# Antibody variants against a thioredoxin domain-containing protein

A lone tryptophan marks this site on a thioredoxin domain-containing protein from Pseudomonadota. It sits in a loop beside a helix bearing two threonines, with several arginines nearby.

Target sequence: MNRRTFLITSTAAAVALPAFAGSIDYTPGLVDRHLAAGDTVFLDFTTQWCTTCNAQKRVLGKLKGQNPAYEQNIVFITVDYDDYRRDPLTVGLNIPRRSTLVALKGDKELGRIVAGTSTAQIQGLMDAALSASVA

Starting antibody Fv: VH: EVQLVQSGAEVKKPGASVKVSCKASGYTFTNHFMHWVRQAPGQGLEWIGGIDPENGDEVYRRKFQGRVTMTADTSTSTVYMELSSLRSEDTAVYYCARDGLNVILDVWGQGTLVTVSS VL: DVQVTQSPSSLSASVGDRVTITCRSSQSLDDGDGYYRLSWYLHKPGKAPQLLIYEASKRASGVPDRFSGSGSGTDFTLTISSLQPEDFATYYCMQLYRKTLTFGQGTKVEIK

Computed backbone of the complex, before any changes:
């Protein structure tokens, strides 16, 4: 599967949801619209040829599979760091490099991970986002 | 110990195709990208492209687009590079190289000589 | 496409000499990344290339401390502080810019 392509799945038969697998690809304004709607947003700043980014994605995928509440309550957005390096989102958050994960709600940053790949670290950030989403 | 073992030398005629294999061992195969690099006689190193073995995504140098295909077989921990419509200037030693952390070609295969002659 | 130019193309030197090789990129590697995707490789005929330096200045495991790397932006340098007999080889820089890996044309270090 190409990283820029979502698998279309319908997970709520009573509600015809657009089928998403994993993460939404960033476009300018997307994060602001979700935050303004009250959503909790989890950003994955990533590039091609990034072994650390892939390790992070494997952990995220495992955690999402273990607890469906993450995808039910958090908007996951993938930001191509090469394409959006100078974008106001990336600059405004002071993103230091590829393989940076950031959780946001409202005007607040809930936390970030820079180049970390451990399950405990990533689960901690996802749990912080989940807690904020249901508060 | 991390090792990359490539298939043996090939002799091909112009217009044919060649498929070179690269068997990996000693690490989690799907955690690392694989790149292909060649060196023609008297020339420097030239990147051809690479593949993510986890999902099969590829990127090729523009000059090779349309003539190269890379595949990965996770059951055998093997990457393949197929180059088609061979010309004499494709005569080279072809290397696979593992992408370590932060895009470091840290482990290289032994090289496969491909000779294209009429 | 990014152009990567090494200088010199070749040099002759004696054992014990200090050798400096430069690598210049047509695109700055400082462009918001926070870290340089520039590495140096040693290549001898009949052998696979060997990683020497990564992230512009970090030595790979097992590489002698006579090898050092430096530089930023578009200009990078490999230095061999005291050339040894096993160091006669061709040296390549390689960079990642966006999604493309590009090697310099190589610098052949020959015995004088």
């Amino acid at each position: 599967m190409n990283r820029r392509t979502f698998l279309i799945t319908s997970t709520a038969a009573a509600v015809a949801l657009p089928a998403f697998a994993g993460s939404i690809d960033y476009t300018p304004g997307l994060v602001d619209r979700h935050l303004a709607a009250g959503d909790t947003v989890f950003l994955d700043f990533t590039t091609q040829w990034c072994t650390t980014c892939n390790a992070q994605k494997r952990v995220l995928g495992k955690l999402k599979g273990q607890n469906p509440a993450y995808e039910q309550n958090i908007v996951f957005i993938t930001v191509d760091y090469d394409d959006y390096r100078r974008d106001p989102l990336t600059v405004g958050l002071n993103i230091p490099r590829r393989s940076t994960l950031v959780a946001l709600k409202g005007d607040k940053e809930l936390g970030r991970i820079v180049a970390g790949t451990s399950t405990a670290q990533i689960q901690g950030l996802m749990d912080a986002a989940l807690s904020a989403s249901v508060a | 110990e991390v090792q990359l073992v490539q298939s043996g030398a090939e002799v091909k005629k112009p217009g044919a195709s060649v498929k070179v294999s690269c068997k990996a061992s000693g690490y989690t195969f799907t955690n690392h990208f694989m790149h292909w690099v060649r060196q023609a006689p008297g020339q420097g190193l030239e990147w051809i492209g690479g593949i993510d073995p986890e999902n099969g995504d590829e990127v090729y140098r523009r000059k090779f687009q349309g003539r190269v295909t890379m595949t990965a077989d996770t059951s055998t921990s093997t990457v393949y590079m197929e180059l088609s419509s061979l010309r004499s200037e494709d005569t080279a030693v072809y290397y696979c190289a593992r992408d370590g952390l932060n895009v470091i070609l840290d482990v290289w295969g032994q090289g496969t000589l491909v000779t294209v002659s009429s | 496409d990014v152009q990567v130019t090494q200088s010199p193309s070749s040099l002759s030197a004696s054992v014990g000499d200090r050798v400096t090789i430069t690598c210049r990129s047509s695109q700055s590697l400082d462009d918001g990344d926070g870290y340089y995707r520039l590495s140096w490789y040693l290549h001898k005929p009949g052998k696979a290339p060997q990683l020497l330096i990564y992230e512009a200045s970090k030595r790979a495991s097992g590489v002698p401390d006579r090898f050092s790397g430096s530089g930023s932006g578009t200009d990078f340098t490999l230095t061999i502080s005291s050339l040894q007999p096993e160091d006669f080889a061709t040296y390549y820089c390689m960079q990642l810019y966006r999604k493309t890996l590009t090697f310099g044309q190589g610098t052949k270090v020959e015995i004088k």

All structures here are model-generated, and all binding effects are predicted from them rather than measured. Numbering is sequential along each chain. Antibody residues are marked heavy or light, and unmarked residues belong to the target.

## CDR-L1, CDR-H1 and the target's arginines

What the light p.Asp31Ile variant is predicted to do to binding, relative to the starting design, is reduce it. In CDR-L1, the aspartate makes a salt bridge with Arg86 and a backbone hydrogen bond to Arg85. With isoleucine, the complex cannot be placed reliably, plausibly because a hydrophobic side chain offers these arginines no countercharge. The edit is dropped.

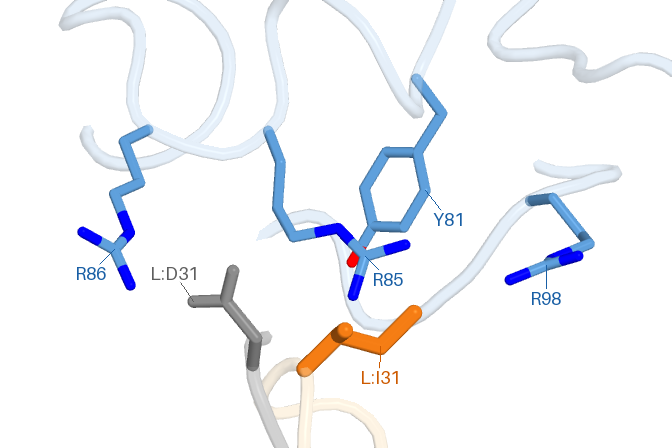
Light p.Asp31Ile is laid onto the earlier pose, with the old side chain gray, the new one orange and target Tyr81, Arg85, Arg86 and Arg98 blue. Dashes in these pictures mark polar contacts in a single prediction; the description keeps to bonds found in a majority of the models.

Predicted annotation for heavy p.Asn31Tyr: strongly affinity-enhancing. The CDR-H1 asparagine only grazes Thr51 and Arg58, whereas tyrosine packs against Arg58, whose flat guanidinium group suits an aromatic ring. Heavy His32 and heavy Asp99 also engage Thr51, and the heavy Asn102 backbone bonds to Thr52. These gains apparently outweigh contacts lost elsewhere with Trp49, Asn54 and Arg58. The variant becomes the running best.

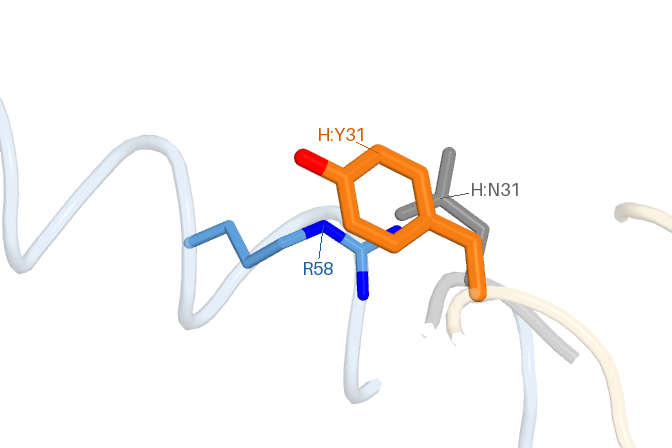
Heavy p.Asn31Tyr is shown beside target Arg58.

As modelled, light p.Arg37Asp with light p.Leu96Arg is a large loss for binding. Beforehand, the CDR-L1 arginine lies near the like charges of Arg85 and Arg98, and the CDR-L3 leucine hardly reaches Arg98. The variant yields no dependable structure, so the contacts cannot explain the loss. Neither edit can be blamed alone, and the pair is set aside.

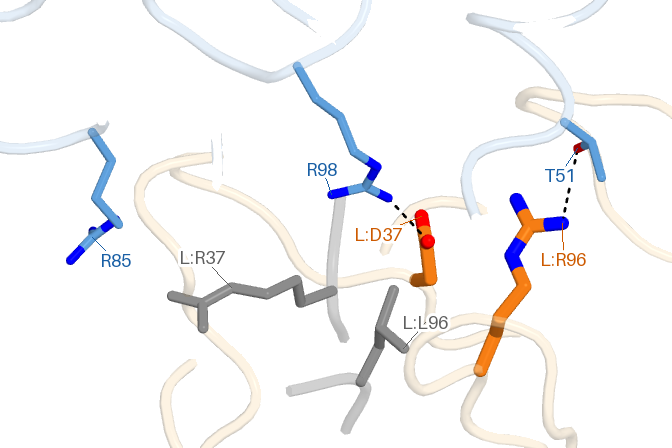
Light p.Arg37Asp and light p.Leu96Arg appear with target Thr51, Arg85 and Arg98.

What heavy p.Asp52Gly with light p.Asp33Glu does to predicted binding, relative to the running best, is reduce it sharply. Glycine gives up a marginal CDR-H2 contact with Trp49. The longer CDR-L1 acid keeps its bonds to Arg98 but rests against Arg97 instead of Tyr81. The antibody shifts, losing the recently acquired contacts with Thr51 and Thr52, which may account for the decline. Both edits are dropped.

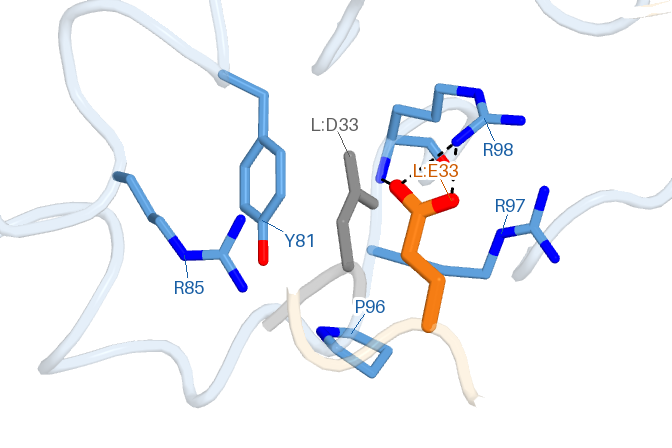
Light p.Asp33Glu is shown among target Tyr81, Arg85, Pro96, Arg97 and Arg98.

## Around the target's Trp49 loop

Predicted annotation for heavy p.Tyr31Phe with heavy p.Phe33Leu: roughly affinity-neutral. In CDR-H1, heavy Phe31 still lies against Arg58, suggesting that this contact needs no hydroxyl. Heavy Phe33 covers Trp49, Cys50 and Thr51, while leucine packs only against Trp49 and makes a backbone hydrogen bond to Thr51. Hydrogen bonds elsewhere to Thr51 and Gln48 disappear. The running best is unchanged.

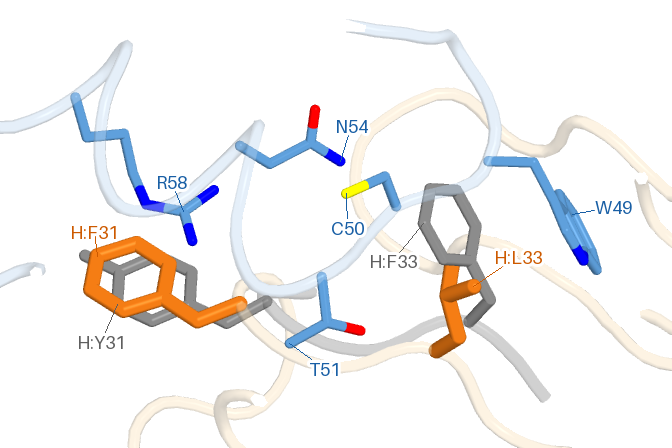
Heavy p.Tyr31Phe and heavy p.Phe33Leu appear with target Trp49, Cys50, Thr51, Asn54 and Arg58.

By this prediction, heavy p.Gly50Ile with light p.Arg37Asp is a gain for binding. In CDR-H2, isoleucine supplies a hydrophobic surface against Trp49, which glycine scarcely meets. The light-chain aspartate replaces a likely repulsion with a salt bridge to Arg98, although light Asp33 and light Tyr36 lose contacts with that arginine. Either edit could contribute, and both are carried forward.

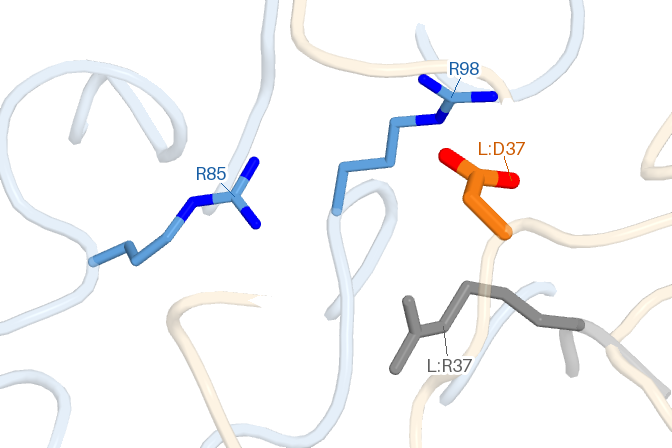
Light p.Arg37Asp is shown with target Arg85 and Arg98.

## The heavy chain along the target helix

What heavy p.Glu58Thr with heavy p.Asn102Gly is expected to do to binding is reduce it. The CDR-H2 position only brushes Trp49 with either side chain. The CDR-H3 asparagine, however, hydrogen-bonds to Thr52, Arg97 and the Ala115 backbone, while glycine retains just the backbone bond to Thr52. Losing this network is the likelier cause, though it is not isolated. Neither edit is kept.

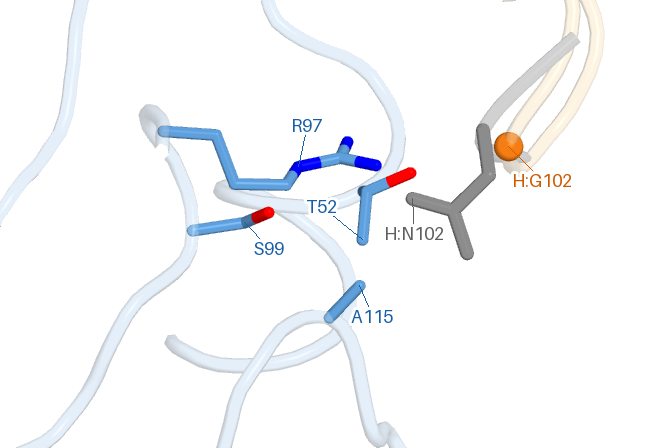
Heavy p.Asn102Gly appears with target Thr52, Arg97, Ser99 and Ala115.

Computed annotation for heavy p.Leu101Val with light p.Leu96Arg: affinity-enhancing. The smaller CDR-H3 side chain moves its packing from Thr51 to Thr52. The light-chain arginine adds a hydrogen bond to the Trp49 backbone, despite lying near positively charged Arg98. Both edits join the running best, their separate effects unresolved. It now contains the two light-chain edits that fare badly together earlier, so their effect appears to depend on the heavy-chain context.

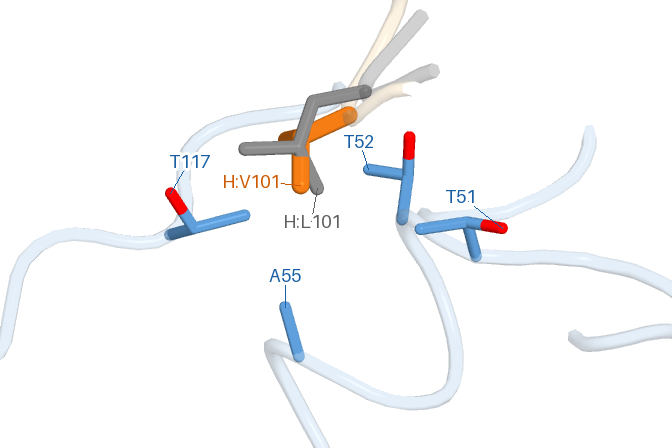
Heavy p.Leu101Val is shown with target Thr51, Thr52, Ala55 and Thr117.

As computed, heavy p.Tyr31Leu is a loss for binding. Leucine still meets Arg58, and packing against Arg97 merely passes from light Tyr36 to light Tyr35. Given the earlier asparagine and phenylalanine results, a flat ring probably fits Arg58 better than a branched chain does. Tyrosine stays.

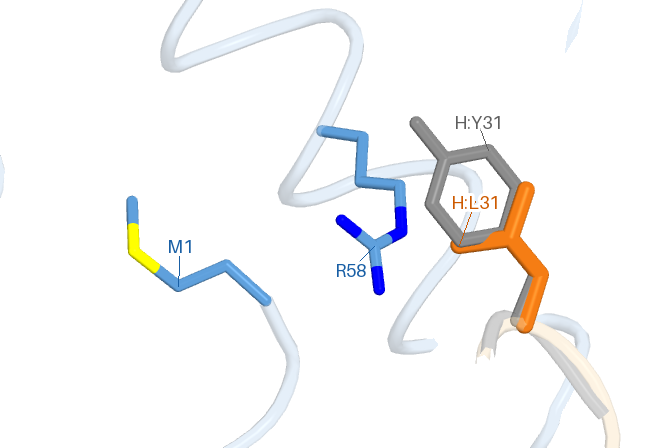
Heavy p.Tyr31Leu appears beside target Met1 and Arg58.

What heavy p.Tyr31Phe with heavy p.Val101Pro does to modelled binding is reduce it greatly. Phenylalanine preserves the Arg58 contact, but proline leaves Thr52 and only skims Thr51. Nearby, heavy Asp99 and heavy Asn102 lose hydrogen bonds to these threonines. Proline's constrained backbone may distort CDR-H3, a likelier cause than the previously tolerated phenylalanine. The pair is dropped.

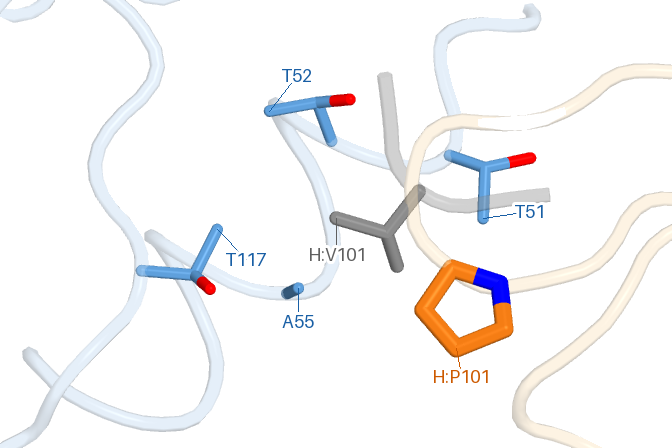
Heavy p.Val101Pro is shown with target Thr51, Thr52, Ala55 and Thr117.

Predicted annotation for heavy p.Asn102Asp with light p.Asp30Ile: affinity-reducing. The new CDR-H3 aspartate keeps the hydrogen bonds to Thr52 and forms a salt bridge with Arg97, but it lacks the amide donor and loses the Ala115 backbone bond. In CDR-L1, isoleucine forfeits both packing and a salt bridge with Arg86. Either loss could matter, and the running best stands.

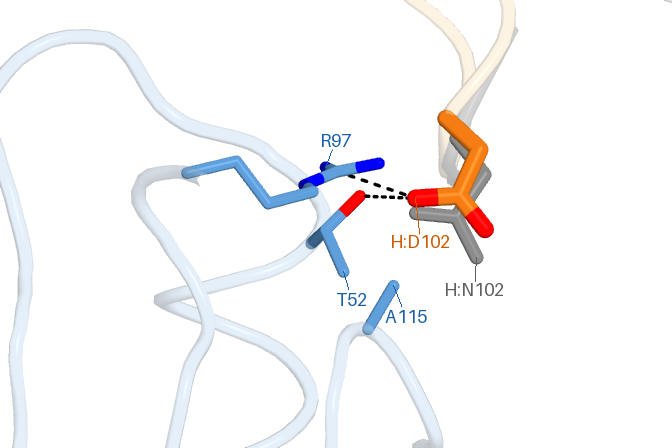
Heavy p.Asn102Asp appears with target Thr52, Arg97 and Ala115.

## The target surface from Trp49 to Thr52

In the model, heavy p.Phe33Ser is a large loss for binding. The ring spans Trp49, Cys50 and Thr51, whereas small, polar serine makes only glancing contact. Light Arg96 also loses its bond to the Trp49 backbone. Since leucine is tolerated here in an earlier pair, hydrophobic bulk seems to be the requirement. Phenylalanine is retained.

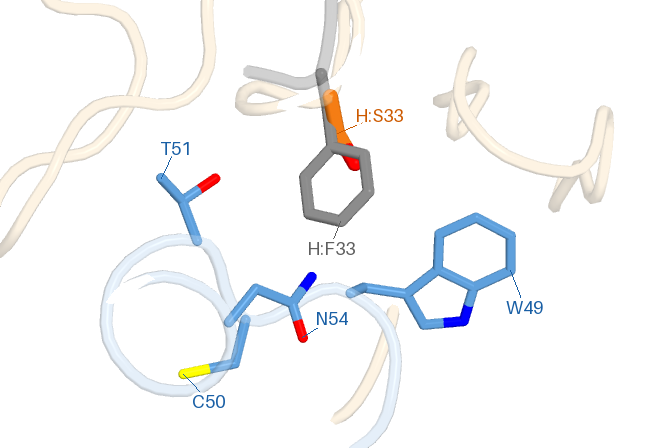
Heavy p.Phe33Ser is shown with target Trp49, Cys50, Thr51 and Asn54.

What heavy p.Ile50Leu is predicted to do to binding is reduce it severely. Isoleucine rests against Trp49, but its isomer leaves the complex without a reliable arrangement. Branching close to the backbone may matter to the fit, although no contacts are available to confirm this. Isoleucine stays.

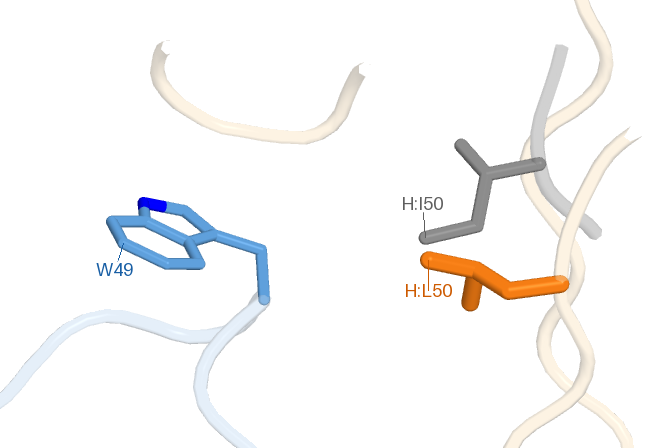
Heavy p.Ile50Leu appears beside target Trp49.

Computed annotation for heavy p.Phe33Asn with heavy p.Val101Asp: strongly affinity-reducing. The original side chains together cover Trp49 through Thr52, and their replacements give no trustworthy pose. Burying an amide and a charge in place of two hydrophobic groups is probably costly. Neither edit is kept.

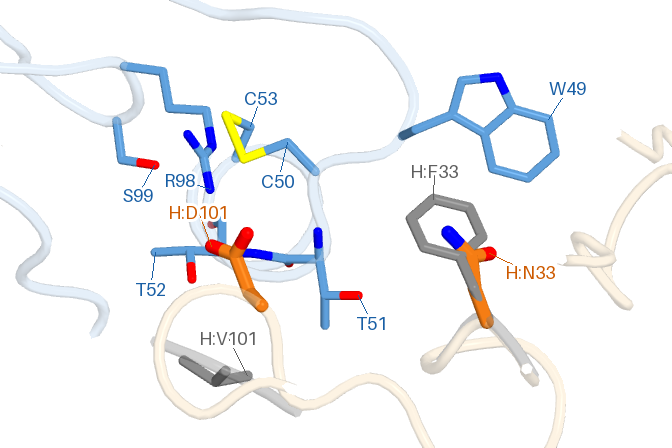
Heavy p.Phe33Asn and heavy p.Val101Asp are laid onto the earlier pose, near target residues including Trp49, Cys50, Thr51 and Thr52.

As predicted here, heavy p.Phe33Asn with heavy p.Asn102Glu is a large loss for binding. The edits remove both the ring over Trp49 and the amide linking Thr52, Arg97 and Ala115, and the antibody's placement becomes uncertain. Lost packing and disrupted hydrogen bonding could each contribute. The running best is unchanged.

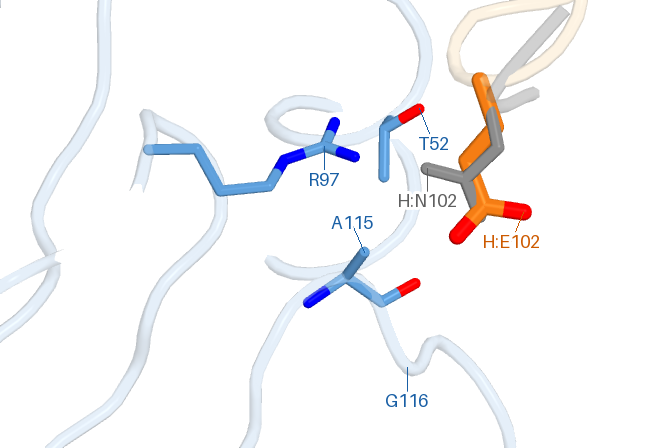
Heavy p.Asn102Glu is laid onto the earlier pose beside target Thr52, Arg97, Ala115 and Gly116.

## The whole interface

The overall best design carries heavy p.Asn31Tyr, p.Gly50Ile and p.Leu101Val, together with light p.Arg37Asp and p.Leu96Arg. Its interface is confidently modelled, and its predicted binding is far better than that of the starting design.

Sequence: VH: EVQLVQSGAEVKKPGASVKVSCKASGYTFTYHFMHWVRQAPGQGLEWIGIIDPENGDEVYRRKFQGRVTMTADTSTSTVYMELSSLRSEDTAVYYCARDGVNVILDVWGQGTLVTVSS VL: DVQVTQSPSSLSASVGDRVTITCRSSQSLDDGDGYYDLSWYLHKPGKAPQLLIYEASKRASGVPDRFSGSGSGTDFTLTISSLQPEDFATYYCMQRYRKTLTFGQGTKVEIK

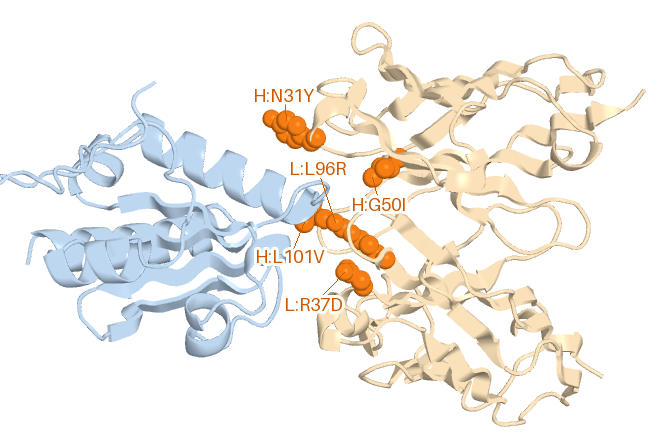
The whole complex is shown with the target pale blue, the antibody pale orange and side chains that differ from the start as orange spheres.

The predictions favor hydrophobic cover for Trp49, with a bulky residue such as phenylalanine at heavy 33 and isoleucine at heavy 50. Along the helix, they favor an aromatic ring at heavy 31 against Arg58 and a hydrogen-bonding asparagine at heavy 102. Valine at heavy 101 and arginine at light 96 are supported as a pair. The arginine-rich patch appears to suit an acidic CDR-L1, with aspartates at light 30, 31, 33 and 37, although only light 31 is tested alone.

The predictions disfavor small or polar residues at heavy 33, leucine at heavy 31 or 50, and hydrophobic replacements for the CDR-L1 acids. On the evidence of paired edits, they also disfavor proline or aspartate at heavy 101 and removal of the amide at heavy 102.